Nanobody recognition of a nucleotidyltransferase domain

A surface that mixes charged and oily groups makes two demands on a binder. It must cover the nonpolar side chains, and it must offer polar partners to any carboxylates that it strips of water. The nucleotidyltransferase domain-containing protein from Thermoprotei presents such a site, with acidic residues and a β-strand lying beside hydrophobic helical surface and several prolines.

Target sequence: MSINYYEVELEKVKEAVREVLEKYDYILIAVIFGSVLRRRIVRDVDIGIITSRPLAFRELTEIASQLEEKLSVEIDIVPLEEAPPLLRYKALSEGLIVINRDPKKYHYLLSEAFMELNDFEISLKMASKKPGVQ

The starting binder is a 122-residue nanobody: QVQLQESGGGLVQAGGSLRLSCAASGTIFYFFRMGWYRQAPGKERELVASISFDGSTNYADSVKGRFTISRDNAKNTVYLQMNSLKPEDTAVYYCAVGPSMRSFGEEYYSYWGQGTQVTVSS

Folding the sequences together gives this model.
Amino acid sequence: MSINYYEVELEKVKEAVREVLEKYDYILIAVIFGSVLRRRIVRDVDIGIITSRPLAFRELTEIASQLEEKLSVEIDIVPLEEAPPLLRYKALSEGLIVINRDPKKYHYLLSEAFMELNDFEISLKMASKKPGVQ
Amino acid sequence: QVQLQESGGGLVQAGGSLRLSCAASGTIFYFFRMGWYRQAPGKERELVASISFDGSTNYADSVKGRFTISRDNAKNTVYLQMNSLKPEDTAVYYCAVGPSMRSFGEEYYSYWGQGTQVTVSS
């Protein structure tokens, strides 16, 4: 069994994430999202990022390793522009913003994700809807 | 835009083997996790196996020891070797890719294939 659980404090996570990620100019937006916002015992800490350029796997694992060393918890760094729309929307709308170097891009991506989900819901309603049904 | 093409499904007798392939094409910057899900009629879609860019794997308990996931990063292709097949393995198998390094929940996969049918007769 390889499932581990970690006890974390959100304010310490927020502080560590800011300290490590702010050193990288290409990280435009960073948010903490997922279960750590609601629980002190988690399997990992989810961090959503939006960057000025695509990052290589190695660049992401290096950043994750620095955070794991600092926090003693598994870190999942998620490039939000490639994430599914629902996950991206939840991360941007419910996430704890730690870095925001581009507020216009933040609002644009949040709005785009919301519109994408709204279009999906409209399409599902149209596909399942019959005349006269409410 | 990313397109996923599954192949290798079919009809096989219990105890037999199949090898599924899924090639990803298009513009993807973050191909960090690839996986296989399956859905039997009337059931929810469930994880079968996932593999990250560095080769680390996770398997559903029901397939451990019988199925092997692998990937070829140069070809952006994921494989599922399915041995000792049982009628309970009958399902549509979907490949999926996403940007998460560690999370293999369904909600972390951005692109999904159309599915390939696997039918195991007794």
């Amino acid at each position: 069994m390889s499932i581990n659980y970690y006890e974390v404090e959100l304010e310490k996570v927020k502080e560590a994430v800011r300290e490590v990620l702010e050193k990288y100019d290409y990280i435009l937006i960073a948010v903490i999202f997922g279960s750590v916002l609601r629980r002190r015992i988690v399997r990992d800490v989810d961090i959503g990022i939006i960057t000025s350029r695509p990052l290589a796997f190695r660049e992401l694992t290096e950043i994750a390793s620095q955070l794991e060393e600092k926090l003693s918890v598994e870190i999942d760094i998620v490039p939000l522009e490639e994430a599914p729309p629902l996950l991206r929307y939840k991360a941007l709308s419910e996430g704890l913003i730690v870095i925001n170097r581009d507020p216009k891009k933040y609002h644009y991506l949040l709005s785009e994700a919301f519109m994408e989900l709204n279009d999906f819901e409209i399409s599902l309603k149209m596909a399942s809807k019959k005349p006269g049904v409410q | 835009q990313v397109q996923l093409q599954e192949s290798g499904g079919g009809l096989v007798q219990a105890g037999g083997s199949l090898r599924l392939s899924c090639a990803a094409s298009g513009t993807i910057f973050y191909f960090f996790r690839m996986g296989w899900y399956r859905q039997a009629p009337g059931k929810e879609r469930e994880l079968v196996a996932s593999i990250s860019f560095d080769g680390s794997t996770n398997y559903a308990d029901s397939v451990k020891g019988r199925f092997t996931i692998s990937r070829d990063n140069a070809k952006n292709t994921v494989y599922l070797q399915m041995n000792s097949l049982k009628p309970e393995d009958t399902a549509v198998y979907y490949c999926a890719v996403g940007p998460s390094m560690r999370s293999f929940g369904e909600e972390y996969y951005s692109y999904w294939g159309q599915g390939t049918q696997v039918t195991v007769s007794s």

All structures and binding outcomes here are computational estimates, and none has been measured. Residues are numbered sequentially along each chain rather than by an antibody scheme. Each candidate is made by mutating the running best, initially the starting nanobody.

1. The first candidate carries R102W/S110I in CDR3. Binder R102 forms salt bridges with target E68 and E74 and hydrogen bonds with I75 and D76, while binder S110 bonds to the backbone of target E82 and rests against P84. In predicted binding, the pair is a large step backward and is dropped. No reliable bound arrangement emerges. Losing arginine's polar network is a plausible cause, but the two mutations are not separated.

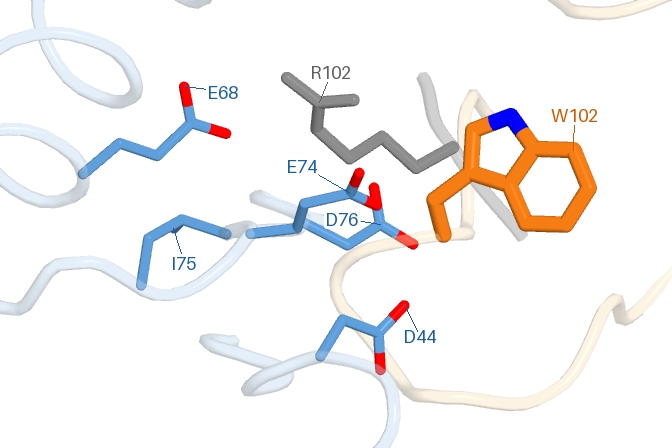
R102W is overlaid on the earlier design's pose near target D44, E68, E74, I75 and D76, with the old side chain gray, the new one orange and target residues blue. Here and below, any dashes link polar atoms that lie close in one sampled model; the text goes by what most predictions agree on, which may be fewer bonds.

2. F29I/P99L/S100G alters CDR1 and CDR3. Binder F29 lies against target P54, binder P99 meets target E82 and A83, and binder S100 hydrogen-bonds to target D76. In this binder, the combination sharply reduces predicted binding and is discarded. The complex cannot be modelled with confidence. Removing a proline and adding a neighbouring glycine may loosen CDR3, although no single mutation can be blamed.

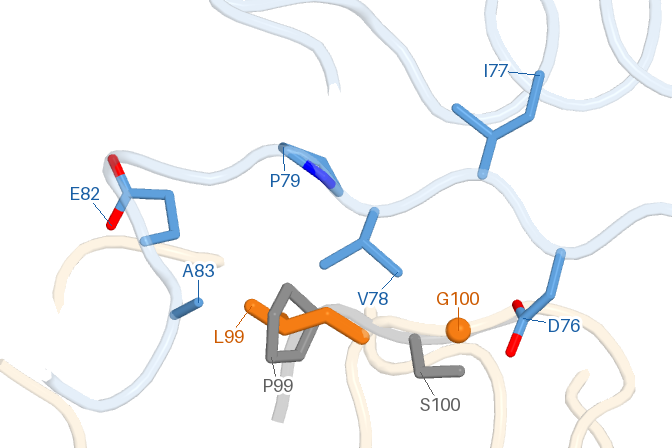
P99L and S100G are shown with target D76, I77, V78, P79, E82 and A83.

3. G105R places a side chain on a CDR3 glycine that has no persistent contact with the target. Here the mutation raises predicted binding, and the candidate becomes the running best. R105 finds no steady partner in this model either. Elsewhere, the backbones of binder F29 and Y30 gain hydrogen bonds to target E82, while binder S103 loses one to target D76. Attraction to the acidic surface may help, but local contacts do not explain the gain.

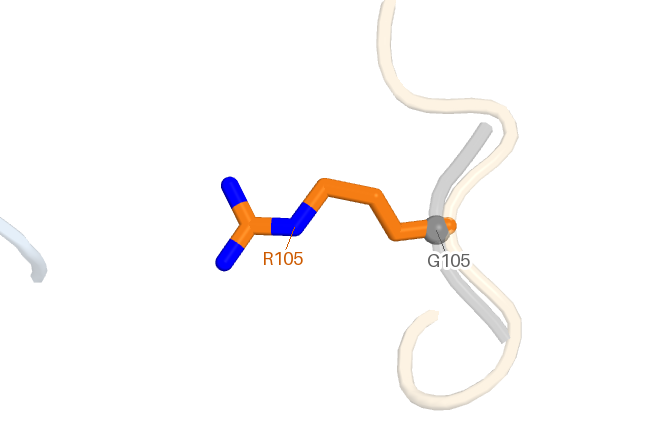
G105R is shown with no target residue close enough to be drawn.

4. E107R reverses the charge of a CDR3 residue that only grazes target P84 and L87. Under this mutation, the interface is expected to become much weaker, so E107 stays. The arginine grazes the same residues, leaving the loss unexplained by contacts. Added positive charge is evidently not favored everywhere.

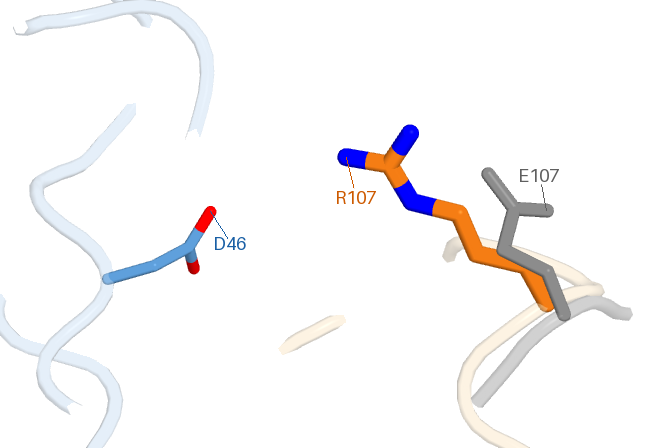
E107R is shown with target D46.

5. R102E reverses the charge of the binder arginine that pairs with target E68 and E74 and bonds to the I75 backbone. Introducing it greatly decreases predicted affinity, and R102 is retained. No dependable pose is found. The likely reason is that glutamate replaces attraction with repulsion amid the target's carboxylates.

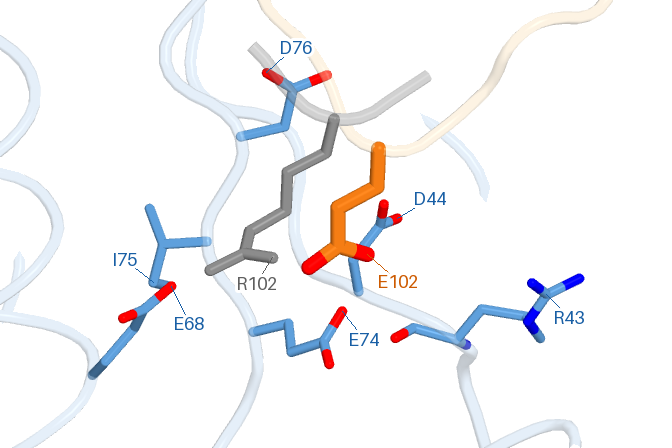
R102E is overlaid on the earlier design's pose near target R43, D44, E68, E74, I75 and D76.

6. M101I changes a CDR3 residue nestled against target F57, L60, T61 and I77, with its backbone bonded to D76. Computationally, this candidate binds more favorably than the running best and replaces it. I101 keeps those contacts and adds a main-chain hydrogen bond to the backbone of target I77. Binder F32 also reaches target A56, while binder Y30 leaves target L60. The β-branched isoleucine probably encourages an extended backbone suited to pairing with the target strand.

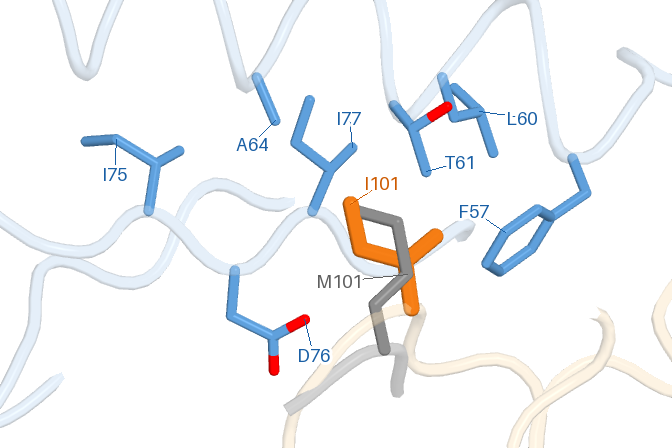
M101I is shown with target F57, L60, T61, A64, I75, D76 and I77.

7. Y108F removes the hydroxyl from a CDR3 tyrosine that hydrogen-bonds to target D46 and contacts V78 and L87. In predicted binding, it is neither a gain nor a loss, and tyrosine stays. The phenyl ring lies against target F33, D46, V78 and L87, suggesting that ring packing matters more than the hydrogen bond.

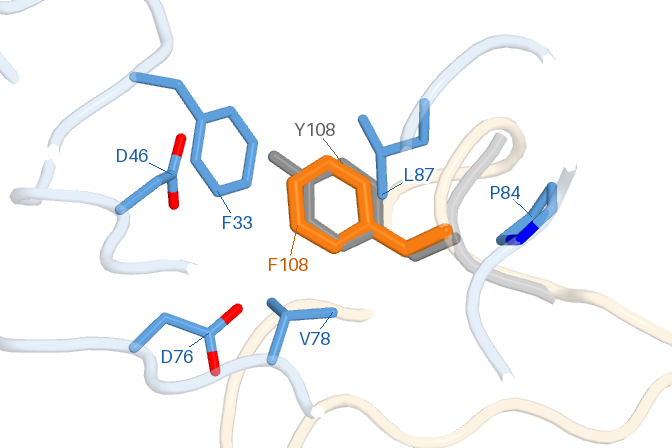
Y108F is shown with target F33, D46, D76, V78, P84 and L87.

8. F29E/R33M/F53E spans CDR1 and CDR2. Binder F29 touches target P54 and E82, binder R33 has no stable partner on the target, and binder F53 leans on target F57. Together the mutations boost predicted binding and are carried forward. Binder E29 still meets target P54, binder E53 still meets target F57, and binder M33 stays clear. Hydrogen bonds from the binder backbone to target E82 and D76 are lost, so the contacts offer no clear explanation, and credit belongs only to the set.

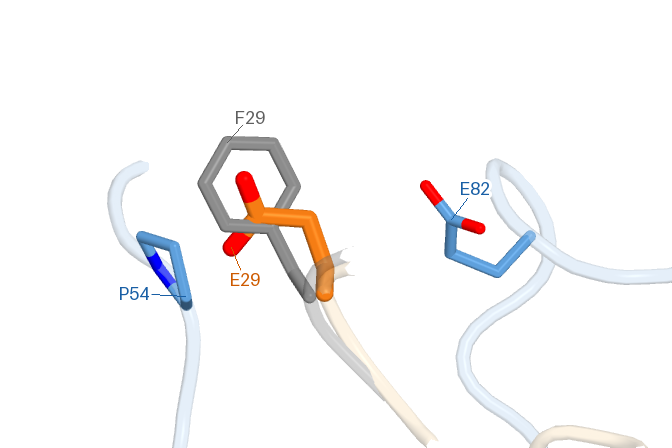
F29E is shown with target P54 and E82.

9. R102I/Y108L puts aliphatic side chains at two CDR3 positions. Binder R102 pairs with target E68 and contacts E74, I75 and D76, while binder Y108 engages target F33, D46, V78 and L87. Here the pair lowers predicted binding steeply and is set aside. I102 touches target D44, E74 and D76 without salt bridges or hydrogen bonds, and L108 shifts to target L86, L87 and K90. Binder I101 also loses its backbone bond to target I77. Covering carboxylates with hydrocarbon is probably costly, though both mutations may contribute.

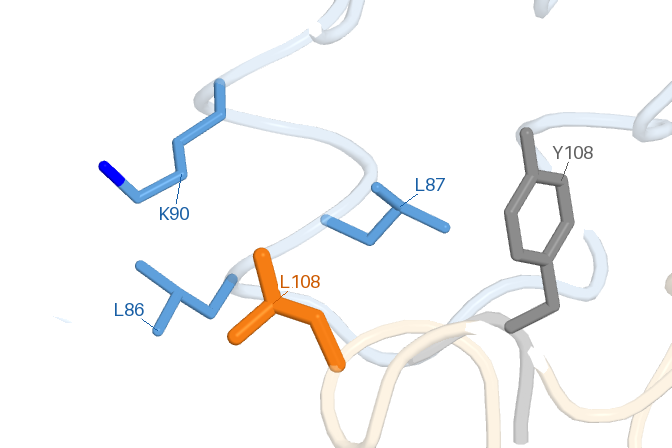
Y108L is shown near target L86, L87 and K90, with the old binder overlaid on the new pose.

10. Y108L/Y109W/S110A changes consecutive CDR3 residues. Binder Y108 bonds to target D46 beside F33, V78 and L87, binder Y109 merely brushes target P84, and binder S110 bonds to the target E82 backbone. Under these mutations, the modelled interface becomes weaker, and the running best stands. L108 keeps only target V78 and L87, W109 remains peripheral, and A110 retains only serine's contact with target P84. Reduced packing and lost hydrogen bonds could each play a part.

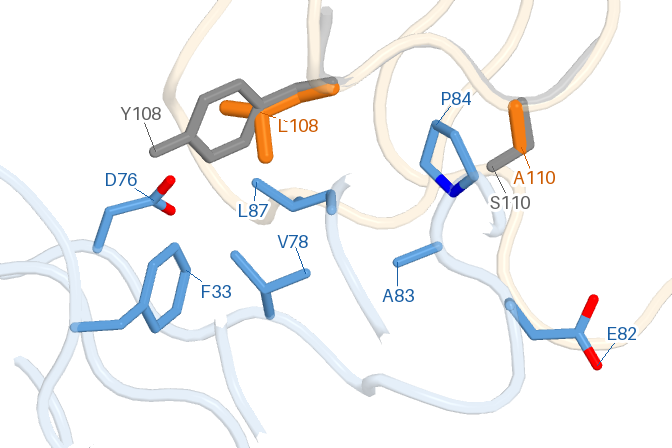
Y108L and S110A are shown with target F33, D76, V78, E82, A83, P84 and L87.

11. Y108F returns, now alongside the mutations of candidate 8, with the tyrosine contacting target F33, V78 and L87 and bonding to D46. Introducing it leaves predicted affinity essentially unchanged, and Y108 is kept. Phenylalanine touches the same residues without the hydrogen bond, which again suggests a dispensable hydroxyl.

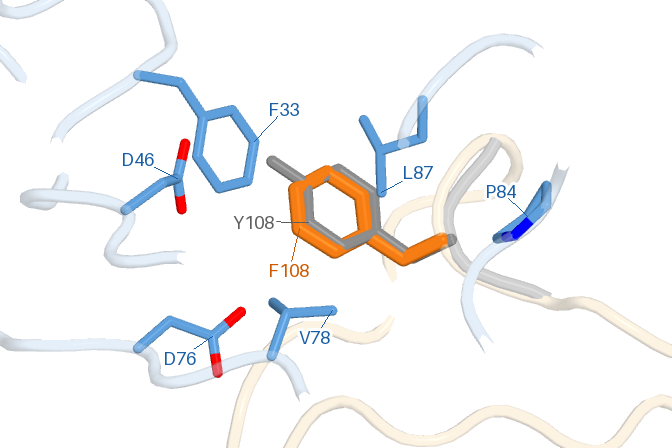
Y108F is shown in this background with target F33, D46, D76, V78, P84 and L87.

12. Y30H/Y59W replaces two binder tyrosines. Y30 in CDR1 sits against target P54, L55, P79 and E82 and bonds to the L55 backbone, while Y59 in CDR2 scarcely reaches target M1. Computationally, the candidate binds more favorably than the running best and takes its place. H30 preserves the tyrosine's contacts and adds a hydrogen bond to target E82. Binder F31 and F32 gain contact with target E82 and P79, respectively, and W59 has no lasting contact. Imidazole's two nitrogens may suit this partly polar niche, but its effect is not isolated from Y59W.

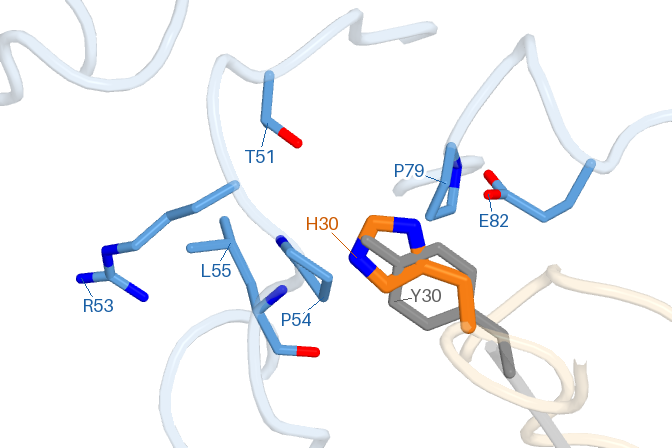
Y30H is shown with target T51, R53, P54, L55, P79 and E82.

13. Y108R puts a cation in place of the ring that contacts target F33, V78 and L87 and bonds to D46. In predicted binding, it is a step backward and is not adopted. R108 forms salt bridges with target D46 and D76 but loses V78, and the backbone bond between binder I101 and target I77 disappears. The new ion pairs apparently fail to repay the lost packing and the disturbance nearby.

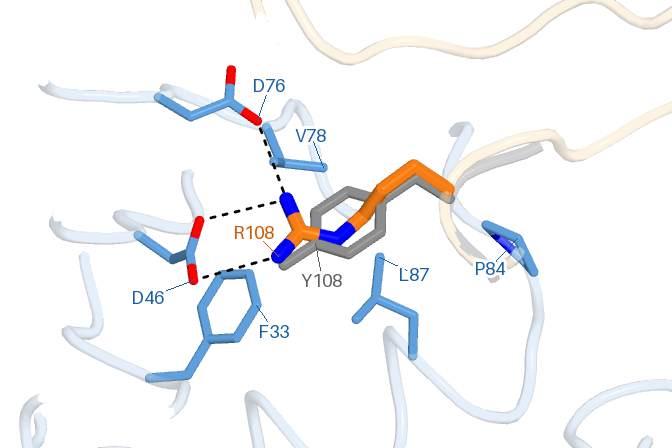
Y108R is shown with target F33, D46, D76, V78, P84 and L87.

14. S110R enlarges the binder residue that bonds to the target E82 backbone and touches P84. In this binder, the mutation does not appreciably alter predicted binding, so serine stays. R110 lies along target P84 and P85 and pairs with E116, but approaches the like-charged R88. Binder E29 and H30 lose contact with target P54 and L55, respectively. The gains and losses may cancel.

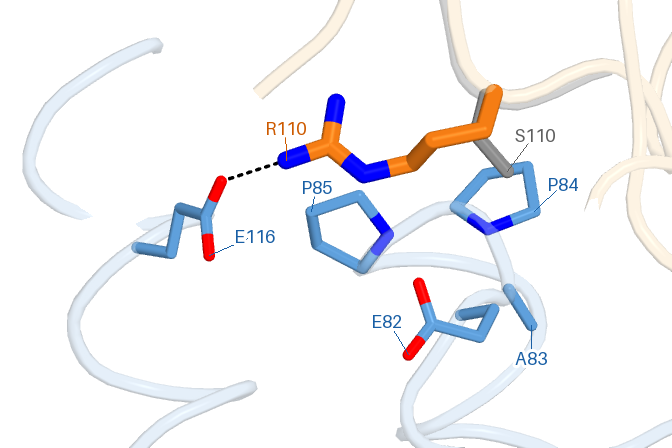
S110R is shown with target E82, A83, P84, P85 and E116.

15. Y108W sets a larger ring where tyrosine meets target F33, D46, V78 and L87. Here the mutation lowers predicted binding and is left out. W108 touches those residues and target D76 but lacks the D46 hydrogen bond. Binder R105 gains a salt bridge to target D76, while CDR1 loses contacts with target P54 and L55. The bulkier indole may shift the nanobody at CDR1's expense.

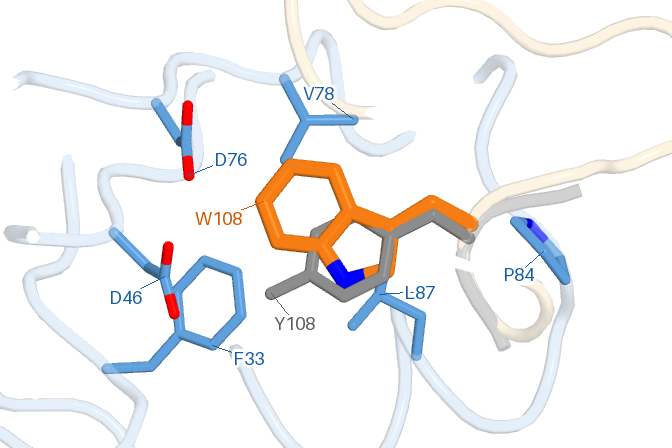
Y108W is shown with target F33, D46, D76, V78, P84 and L87.

The best design overall is candidate 12, which carries F29E/Y30H/R33M/F53E/Y59W/M101I/G105R. Its interface is modelled with confidence, and its predicted binding is far better than that of the starting nanobody.

Final sequence: QVQLQESGGGLVQAGGSLRLSCAASGTIEHFFMMGWYRQAPGKERELVASISEDGSTNWADSVKGRFTISRDNAKNTVYLQMNSLKPEDTAVYYCAVGPSIRSFREEYYSYWGQGTQVTVSS

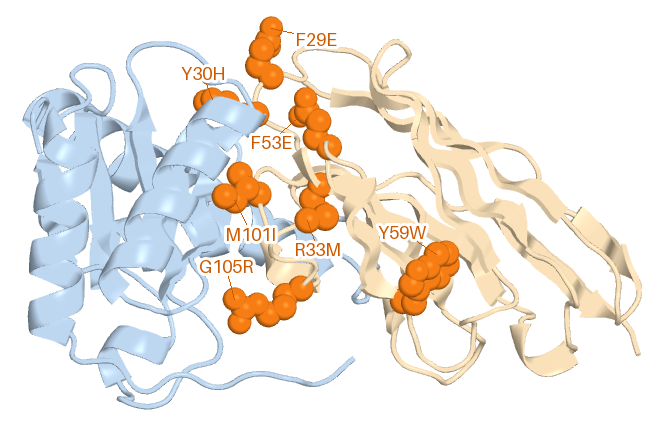
The whole final complex is shown with the target pale blue, the binder pale orange and the side chains that differ from the start as orange spheres.

For this target, the predictions favor a CDR3 anchored along the strand from I75 to I77. Binder position 101 prefers isoleucine to methionine against target F57, L60, T61 and I77. Position 102 calls for arginine facing target E68 and E74, and position 108 is best served by tyrosine or phenylalanine against target F33, V78 and L87. Arginine is also favored at 105, where it pairs with target D44 and D46 in the final model. In CDR1, binder F32 covers nonpolar surface and H30, favored together with W59, links target L55 and E82. Binder positions 29 and 53 need not be aromatic, at least in combination with R33M.

The predictions argue against replacing binder R102, making E107 an arginine, or putting arginine or tryptophan at 108. Changing binder P99 and S100 also looks risky, though that evidence comes from combined mutations. A new salt bridge brings no predicted benefit in these candidates when it comes at the price of established packing and bonds to the target backbone.